# Mutations in an antibody Fv against an HNH nuclease domain-containing protein

The target is a bacterial HNH nuclease domain-containing protein: MSQISEEVRARIRTQANNQCGYCRSLQKYVLGILEIEHIIPKAAGGTDDEENLWLACRLCNCYKGIQTHAKDPVTNRKVKLFNPRQQKWSRHLTWTNDGTQIAGLTACGRATVLALQLNNPYAVTVRQAWVSAGWHPPTEK

The starting Fv, numbered sequentially along each chain: VH: EVTLKESGPALVKPTQTLTLTCTFSGFPLNSFYIAVGWIRQPPGKALEWLANIYLQDTKSYNPSLKNRLTISKDTSKNQVVLTMTNMDPVDTATYYCARVYLSGLDVWGQGTMVTVSS VL: DIQMTQSPSSLSASVGDRVTITCLASEDIDGELAWYQQKPGKAPKLLIYAADRLQSGVPSRFSGSGSGTDYTLTISSLQPEDFATYYCQQYYDPPLTFGGGTKVEIK

Co-folded model of the target and the binder:
């Protein structure tokens, strides 16, 4: 049951520049349509309000599942996951390994990289191809 | 043993550019969890964060000062350099460099006093 | 930017007293808060990180607590060497910001 209008969906895709909020994969380079995701999942009390919505690829959305927090592997603290609507990607996350992998700069970023498996083998392999084509990493932010 | 030491001029005239060097030892800038940061403290006042620099040249600046600040590094010399343009008497402060690690600013240099006056 | 409001700005206490300093963040910082001690003429020294974790070499009379926006530094039995100014600082979301400081004077 979807309470999200097509107008809201279109606005979110524009705000997100047609990129996944977590791995920043561009819609035009991925086979599946990027999904409207709940930042706080409905199972965890999240709403369909626009402030709780963003854009994510299917893989990031699936790995995130119902999680709102995850452990930072360095400090072993349970911390909030990165919020792509409210936080700036480059403050918490960065590209590494010539653009093929993502590293966390903060506890939030580190926990998010692991919880959403941002460096799964399929993502890394695809990023290698994008880098060789001159399409990756995305500039800025 | 982790150490950091600030160096630069003790006196700068208004409108001049300040250049400060942080020489560090006992740790490399080879992890995304480690940075060198600059913090200042005007006499009798609170601490103010200025900028951080990480291994992959990831930088962050205090937004209120971003147009005046440039941070860079020379990892072969274990040095981080901060420049601040258009100095004013209100910028008179002790300037610290410090290691940024997971838990905030865990090791600090002794600081260097910079006076901005005619 | 996340504003840090620290109180009180100063206090006087006797040796042996329990001292409490508070720090309020303008938004939820998820426990990403540090406390520093600074003695006159010296660089700050990290005491507490992650809101409640004691830095190596810091006496156990220092402790931190809090969550969300509200954080507290406690000195359980004040010692003469604890005369200093104390600062909180958030490192949840850059830019990093400090509280205004609390000067602790011993009676």
């Amino acid at each position: 049951m979807s309470q999200i209008s097509e107008e809201v969906r279109a606005r979110i895709r524009t705000q997100a520049n047609n990129q996944c909020g977590y791995c920043r994969s561009l819609q035009k380079y991925v086979l599946g349509i990027l999904e409207i995701e709940h930042i706080i999942p409905k199972a965890a009390g999240g709403t369909d309000d626009e402030e709780n919505l963003w854009l994510a690829c299917r893989l990031c959305n699936c790995y995130k599942g119902i999680q709102t927090h995850a452990k930072d592997p360095v400090t072993n603290r349970k911390v909030k996951l990165f919020n792509p609507r409210q936080q700036k990607w480059s403050r918490h996350l960065t590209w590494t390994n010539d653009g093929t992998q993502i590293a966390g700069l903060t506890a939030c970023g580190r926990a998010t990289v692991l919880a959403l498996q941002l460096n799964n083998p399929y993502a890394v392999t695809v990023r290698q191809a994008w880098v060789s084509a001159g399409w990756h990493p995305p500039t800025e932010k | 043993e982790v150490t950091l030491k600030e160096s630069g001029p003790a006196l700068v005239k208004p409108t001049q550019t300040l250049t400060l060097t942080c020489t560090f030892s006992g740790f490399p800038l080879n992890s995304f969890y480690i940075a060198v940061g600059w913090i200042r403290q005007p006499p009798g006042k609170a601490l103010e964060w200025l900028a951080n620099i990480y291994l992959q040249d990831t930088k962050s600046y205090n937004p209120s000062l971003k147009n005046r600040l440039t941070i860079s590094k020379d990892t072969s010399k274990n040095q981080v350099v901060l420049t601040m343009t258009n100095m004013d008497p209100v910028d008179t402060a002790t300037y610290y460099c410090a290691r940024v690690y997971l838990s905030g600013l865990d090791v600090w240099g002794q600081g260097t006093m910079v006076t901005v006056s005619s | 930017d996340i504003q840090m409001t620290q109180s009180p700005s100063s206090l006087s206490a006797s040796v042996g007293d329990r001292v409490t300093i508070t720090c309020l963040a303008s938004e939820d910082i998820d426990g990403e808060l540090a406390w520093y001690q600074q003695k006159p003429g010296k660089a700050p020294k990290l005491l507490i990180y992650a809101a409640d974790r004691l830095q190596s070499g810091v006496p156990s009379r220092f402790s931190g607590s809090g969550s969300g926006t509200d954080y507290t530094l406690t000195i359980s039995s004040l010692q003469p060497e604890d005369f200093a100014t104390y600062y909180c600082q958030q490192y949840y979301d850059p830019p990093l910001t400090f509280g205004g400081g609390t000067k602790v004077e011993i009676k």

All structures and changes in binding described here come from computation, not from measurement.

## Step 1: heavy-chain S60R

Carrying heavy-chain S60R, the binder is predicted to bind better than the starting sequence. Ser60, in CDR-H2, has no lasting contact with the target. Arginine hydrogen-bonds to the backbone of target Ser90 and Leu93 and lies against Leu105, so its reach and hydrogen-bond donors probably explain the gain. This variant becomes the parent sequence, the best so far and the basis for further mutations.

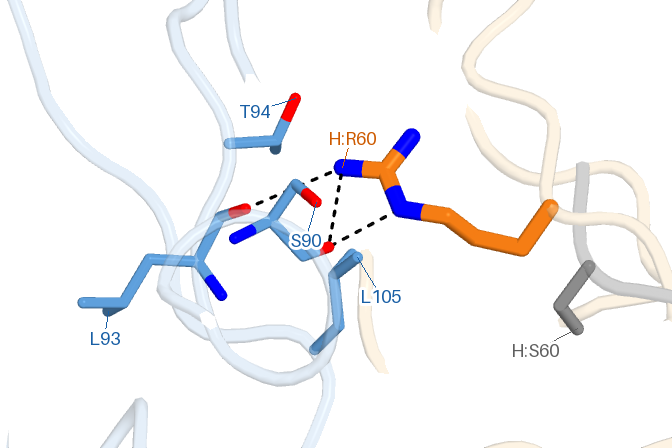
Heavy-chain S60R, with the old side chain gray, the new one orange, and target Ser90, Leu93, Thr94 and Leu105 blue. Here and below, any dashes link polar atoms that lie close in one sampled model; some don't hold up in repeat predictions, and the text doesn't count them.

## Step 2: light-chain P94L

In a word, the prediction for light-chain P94L is neutral. In CDR-L3, Pro94 rests against target Arg91 and Thr106, and its backbone hydrogen-bonds to Arg91. Leucine stays against Arg91, leaves Thr106 and moves the hydrogen bond to Lys88. Light-chain Asp93 gains a salt bridge while light-chain Asp1 loses one, so the changes may cancel. The parent sequence stands.

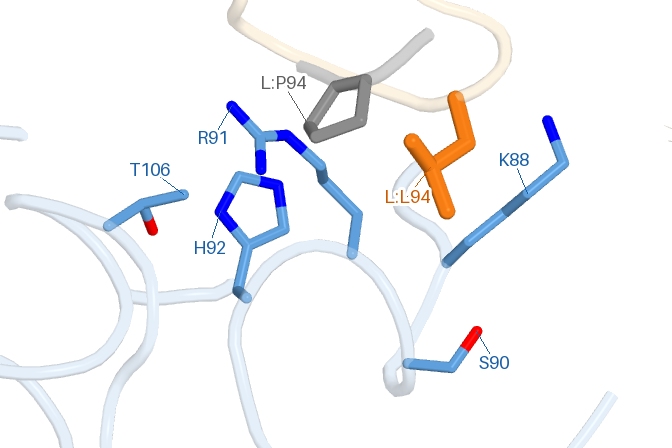
Light-chain P94L beside target Lys88, Arg91 and Thr106.

## Step 3: heavy-chain S103T and light-chain Y92F

Heavy-chain S103T with light-chain Y92F is predicted to reduce affinity greatly compared with the parent sequence. Ser103 in CDR-H3 only grazes target Thr106, while Tyr92 in CDR-L3 hydrogen-bonds to target Gln87. Phenylalanine lacks the hydroxyl for that bond, but the variant cannot be placed reliably on the target, and neither mutation can be blamed alone. Both are dropped.

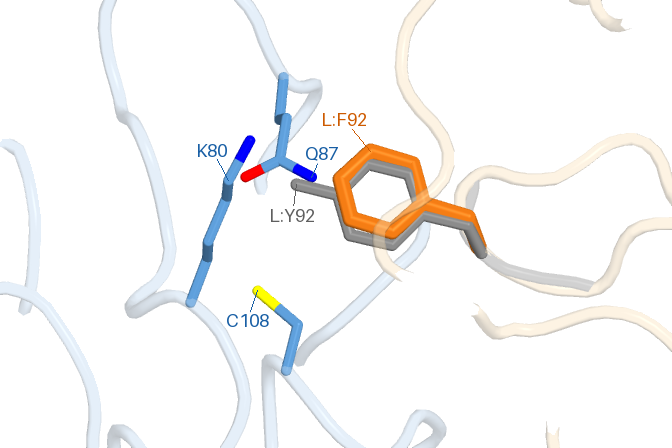
Light-chain Y92F beside target Lys80, Gln87 and Cys108.

## Step 4: light-chain Y91S

With light-chain Y91S included, the binder is expected to outbind the parent sequence. This CDR-L3 tyrosine makes no persistent target contact, and serine merely brushes target Thr106. Heavy-chain Phe32 regains a contact with target Thr96, but the local contacts do not explain the improvement. Y91S is carried forward.

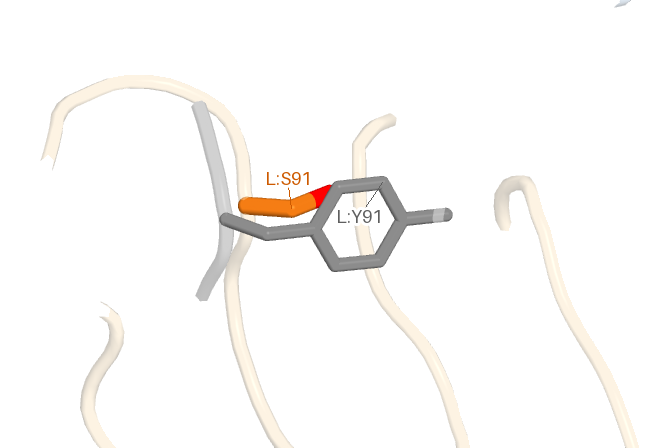
Light-chain Y91S, with no target residue near enough to draw.

## Step 5: light-chain S91Q and D93E

Relative to the parent sequence, light-chain S91Q and D93E make a better predicted binder. Gln91 has no stable target contact. Glu93 keeps the aspartate's salt bridge to target Arg91 and hydrogen bond to His92, and also lies along Arg91. The longer acid may fit better, though the two effects are not separated. Both mutations join the parent sequence.

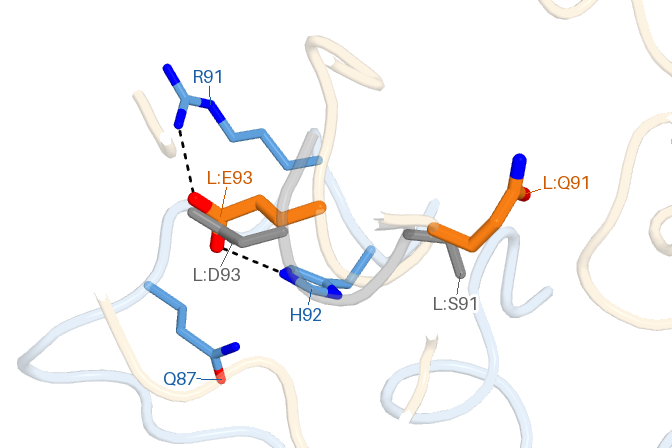
Light-chain S91Q and D93E with target Gln87, Arg91 and His92.

## Step 6: light-chain P94A

With light-chain P94A, predicted affinity falls steeply. Pro94 holds target Arg91 through packing and a backbone hydrogen bond, whereas the alanine variant yields no trustworthy model of the complex. Leucine is tolerated here in step 2, so proline itself seems dispensable, and alanine may simply suit this version of the loop poorly. The parent sequence is unchanged.

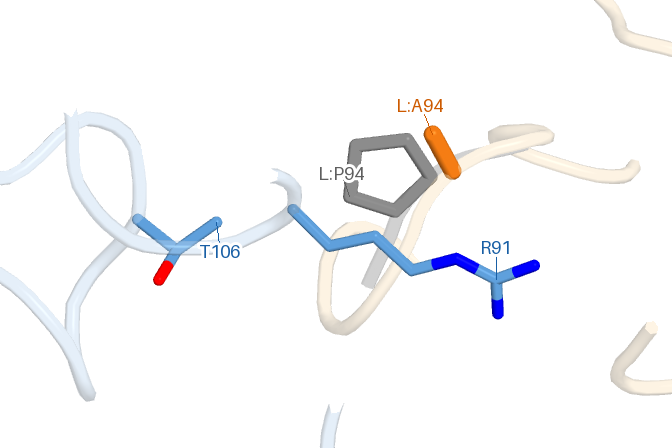
Light-chain P94A laid onto the earlier design's pose, near target Arg91 and Thr106.

## Step 7: heavy-chain Y33F and light-chain P95I

Carrying heavy-chain Y33F and light-chain P95I, the binder is impaired in predicted binding. Phe33 in CDR-H1 keeps the tyrosine's contacts with target Val74 and Arg110. Ile95 in CDR-L3 presses on target Arg91, which proline hardly reaches, but light-chain Glu93 lets go of target His92. That loss is an uncertain explanation, and either mutation could be responsible. Neither is kept.

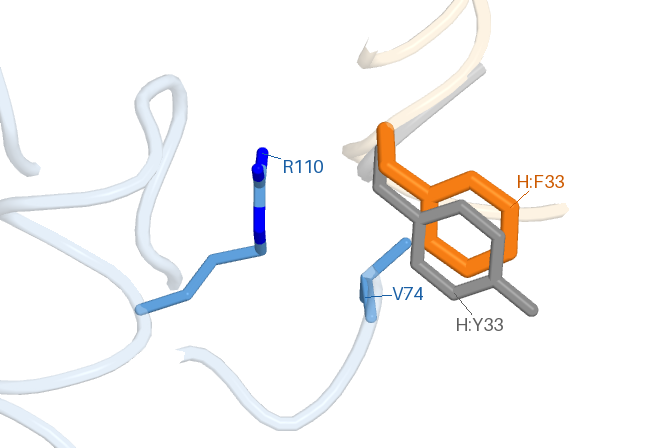
Heavy-chain Y33F beside target Val74 and Arg110.

## Step 8: light-chain D28W and P94Y

Summed up briefly, light-chain D28W with P94Y is predicted to be far worse. Asp28 in CDR-L1 forms a salt bridge with target Lys80, which tryptophan can only lean against. Tyr94 still touches target Arg91 but lacks the backbone hydrogen bond. Either polar loss may contribute, and the pair is set aside.

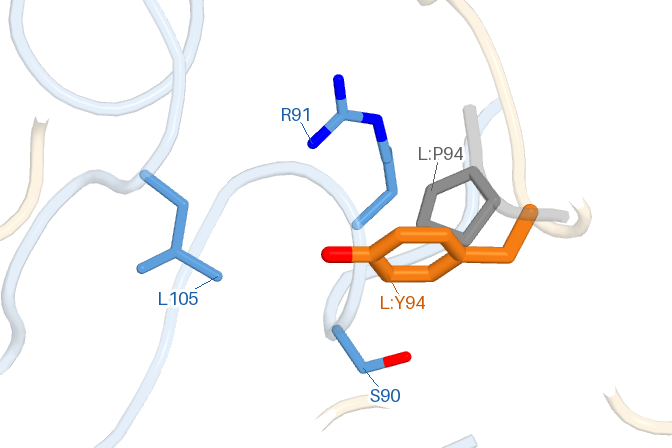
Light-chain P94Y, with the old binder laid onto the new pose, near target Ser90, Arg91 and Leu105.

## Step 9: light-chain D30Y

Light-chain D30Y is predicted to reduce affinity sharply compared with the parent sequence. Asp30 in CDR-L1 hydrogen-bonds to the backbone of target Lys80. Tyrosine still bonds to that lysine, but no longer to its backbone. Light-chain Asp28 also loses its salt bridge, and heavy-chain Tyr33 leaves target Arg110. A small acid probably fits this basic patch better than a bulky ring, and Asp30 stays.

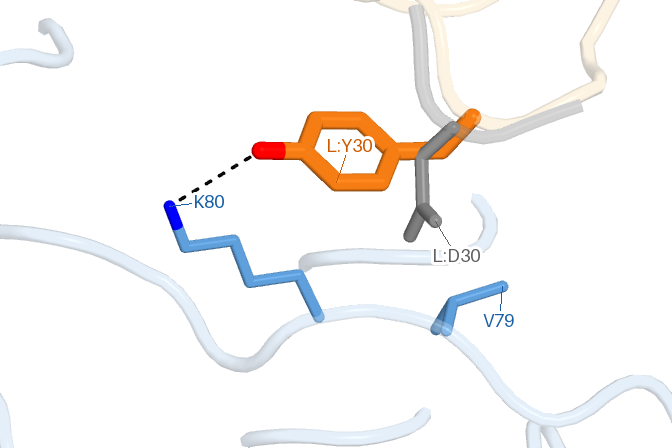
Light-chain D30Y beside target Val79 and Lys80.

## Step 10: light-chain E32Y

As long as light-chain E32Y is included, the binder is expected to fall far short of the parent sequence. Glu32 in CDR-L1 forms a salt bridge with target Arg77. Tyrosine trades it for hydrogen bonds to target Asp72 and Thr75 and added packing against Thr75 and Val79. These contacts apparently cannot replace the charge pair, so Glu32 remains.

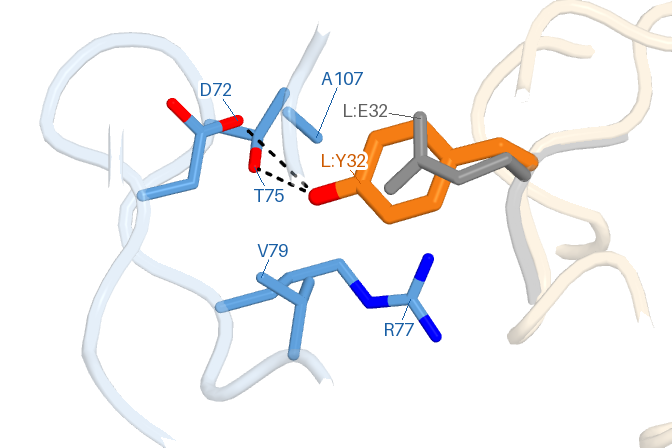
Light-chain E32Y among target Asp72, Thr75, Arg77, Val79 and Ala107.

## Step 11: heavy-chain R60V

Relative to the parent sequence, heavy-chain R60V makes a poorer predicted binder. The valine side chain cannot hydrogen-bond to the backbone of target Ser90 and Leu93, and it scarcely reaches Leu105. As in step 1, the position appears to reward a long hydrogen-bond donor. Arg60 is retained.

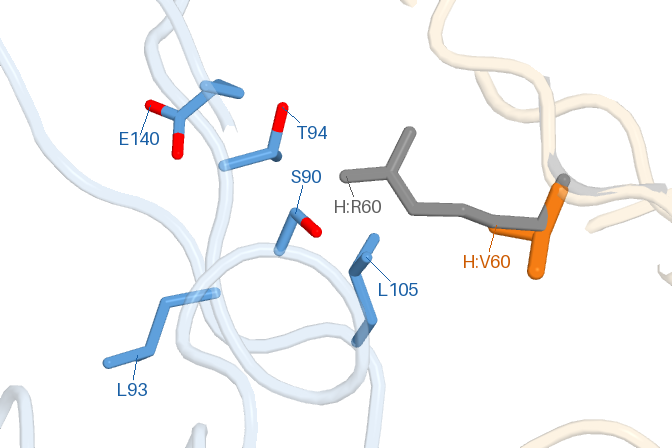
Heavy-chain R60V with target Ser90, Leu93 and Leu105.

## Step 12: heavy-chain Y33D and S103D

With heavy-chain Y33D and S103D, computed affinity falls. Asp33 keeps contact with target Val74 but loses the ring's packing against Arg110. Asp103, replacing a serine that only skims the target, forms a salt bridge with Arg110 but sits near target Asp72. Lost packing or repulsion between the acids may outweigh the new bridge. Neither mutation is kept.

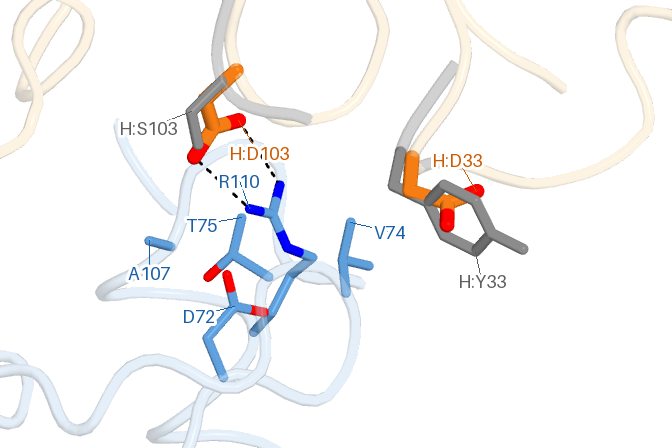
Heavy-chain Y33D and S103D with target Asp72, Val74 and Arg110.

## Step 13: heavy-chain Y33P and Y54P

Carrying heavy-chain Y33P and Y54P, the binder is severely impaired in predicted binding. In the parent sequence, Tyr33 covers target Val74 and Arg110, and Tyr54 in CDR-H2 meets target Leu105. The prolines remove both rings and may distort the loops, although no dependable pose is available to show this. Both are discarded.

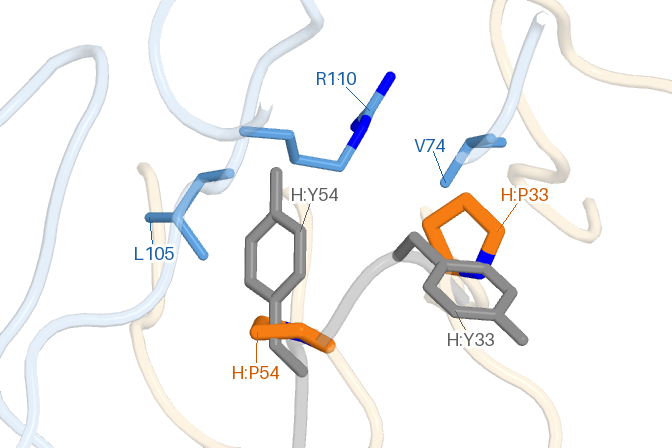
Heavy-chain Y33P and Y54P laid onto the earlier design's pose, with target Val74, Leu105 and Arg110.

## Step 14: light-chain P94A and P95L

In a word, the prediction for light-chain P94A with P95L is better. Ala94 makes a backbone-to-backbone hydrogen bond with target Arg91 and adds contact with Leu105, while Leu95 settles against Arg91. Light-chain Glu93 releases target His92, but the backbone of light-chain Tyr92 now bonds to it.

P94A alone is strongly unfavorable on this same parent sequence in step 6, so P95L reverses its outcome. Replacing both prolines may let the loop take a shape that replacing one does not allow. Both mutations are carried forward.

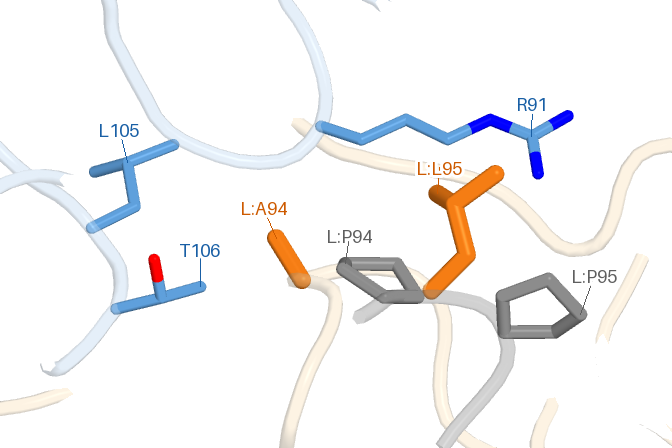
Light-chain P94A and P95L with target Arg91, Leu105 and Thr106.

## Step 15: heavy-chain Y54R and R60S

Heavy-chain Y54R with R60S is predicted to reduce affinity compared with the new parent sequence. Arg54 hardly meets target Leu105, where the tyrosine rests, and Ser60 gives up the contacts with target Ser90, Leu93 and Leu105. Step 1 suggests that losing Arg60 accounts for some of the cost. Neither mutation is adopted.

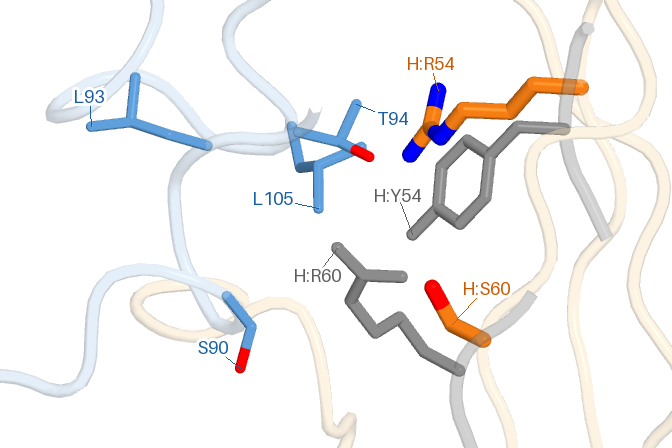
Heavy-chain Y54R and R60S with target Ser90, Leu93, Thr94 and Leu105.

## Step 16: heavy-chain Y54R and S103G

With heavy-chain Y54R and S103G included, the binder is expected to trail the parent sequence by a wide margin. Arg54 again only grazes target Leu105, and Gly103 loses a faint contact with target Thr75. Heavy-chain Phe32 also lifts away from target Thr94 and Leu105. Weaker packing or a more flexible CDR-H3 could be responsible, and the pair is dropped.

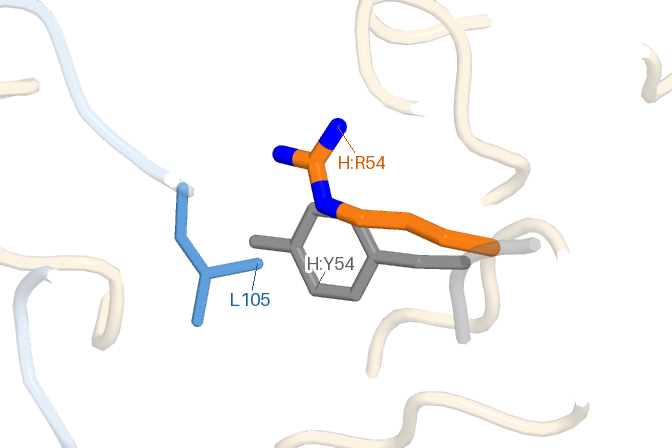
Heavy-chain Y54R beside target Leu105.

## Step 17: light-chain E32Y

Relative to the parent sequence, which now contains light-chain Ala94 and Leu95, light-chain E32Y makes a poorer predicted binder. Tyrosine lies against target Arg77, Val79 and Ala107, but the salt bridge is gone, as is the hydrogen bond from light-chain Arg53 to the backbone of target Thr75. As in step 10, charge seems to matter more than added packing. Glu32 stays.

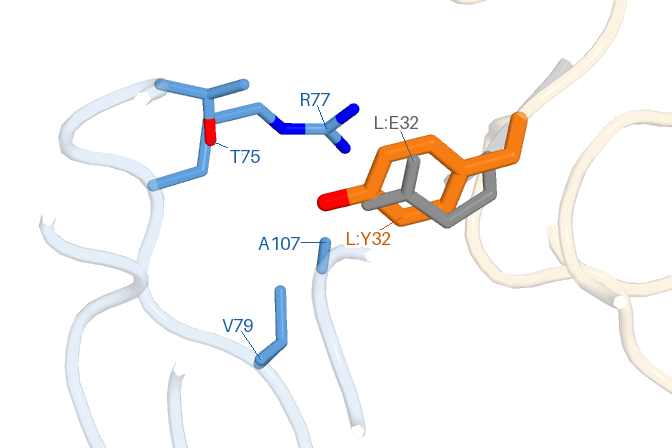
Light-chain E32Y with target Thr75, Arg77, Val79 and Ala107.

## The resulting design

The best design comes from step 14 and is predicted to bind far better than the start, with a confidently modelled interface. It carries heavy-chain S60R and light-chain Y91Q, D93E, P94A and P95L.

Its sequence: VH: EVTLKESGPALVKPTQTLTLTCTFSGFPLNSFYIAVGWIRQPPGKALEWLANIYLQDTKRYNPSLKNRLTISKDTSKNQVVLTMTNMDPVDTATYYCARVYLSGLDVWGQGTMVTVSS VL: DIQMTQSPSSLSASVGDRVTITCLASEDIDGELAWYQQKPGKAPKLLIYAADRLQSGVPSRFSGSGSGTDYTLTISSLQPEDFATYYCQQQYEALLTFGGGTKVEIK

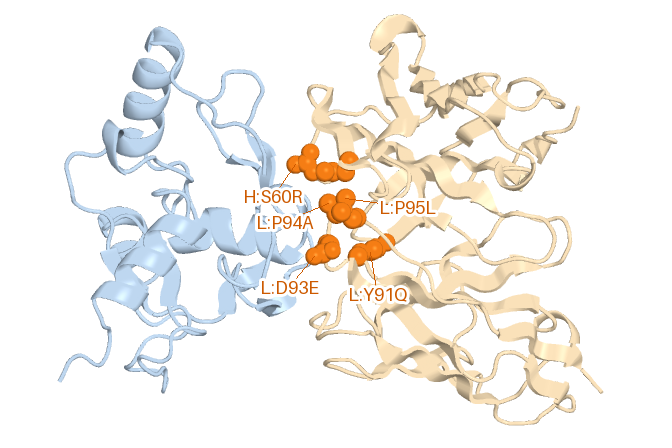
The whole final complex, with the target pale blue, the binder pale orange and side chains that differ from the start as orange spheres.

## What this target wants from a binder

The predictions favor light-chain acids facing the target's basic residues: Asp28 and Asp30 at target Lys80, Glu32 at Arg77, and Glu93 at Arg91. Tyrosine at light-chain position 30 or 32 is disfavored, even when it adds contacts. In CDR-L3, Ala94 is favored when paired with Leu95, and position 91 fares better without its tyrosine, for reasons the contacts leave open.

On the heavy chain, the predictions favor a long hydrogen-bond donor, Arg60, reaching the backbone of target Ser90 and Leu93. The aromatic heavy-chain residues Phe32, Tyr33 and Tyr54 cover target Leu105, Val74 and Arg110, although none is tested alone. The changes to avoid are shortening heavy-chain Arg60, trading the CDR-L1 acids for large rings, and placing light-chain Ala94 next to Pro95.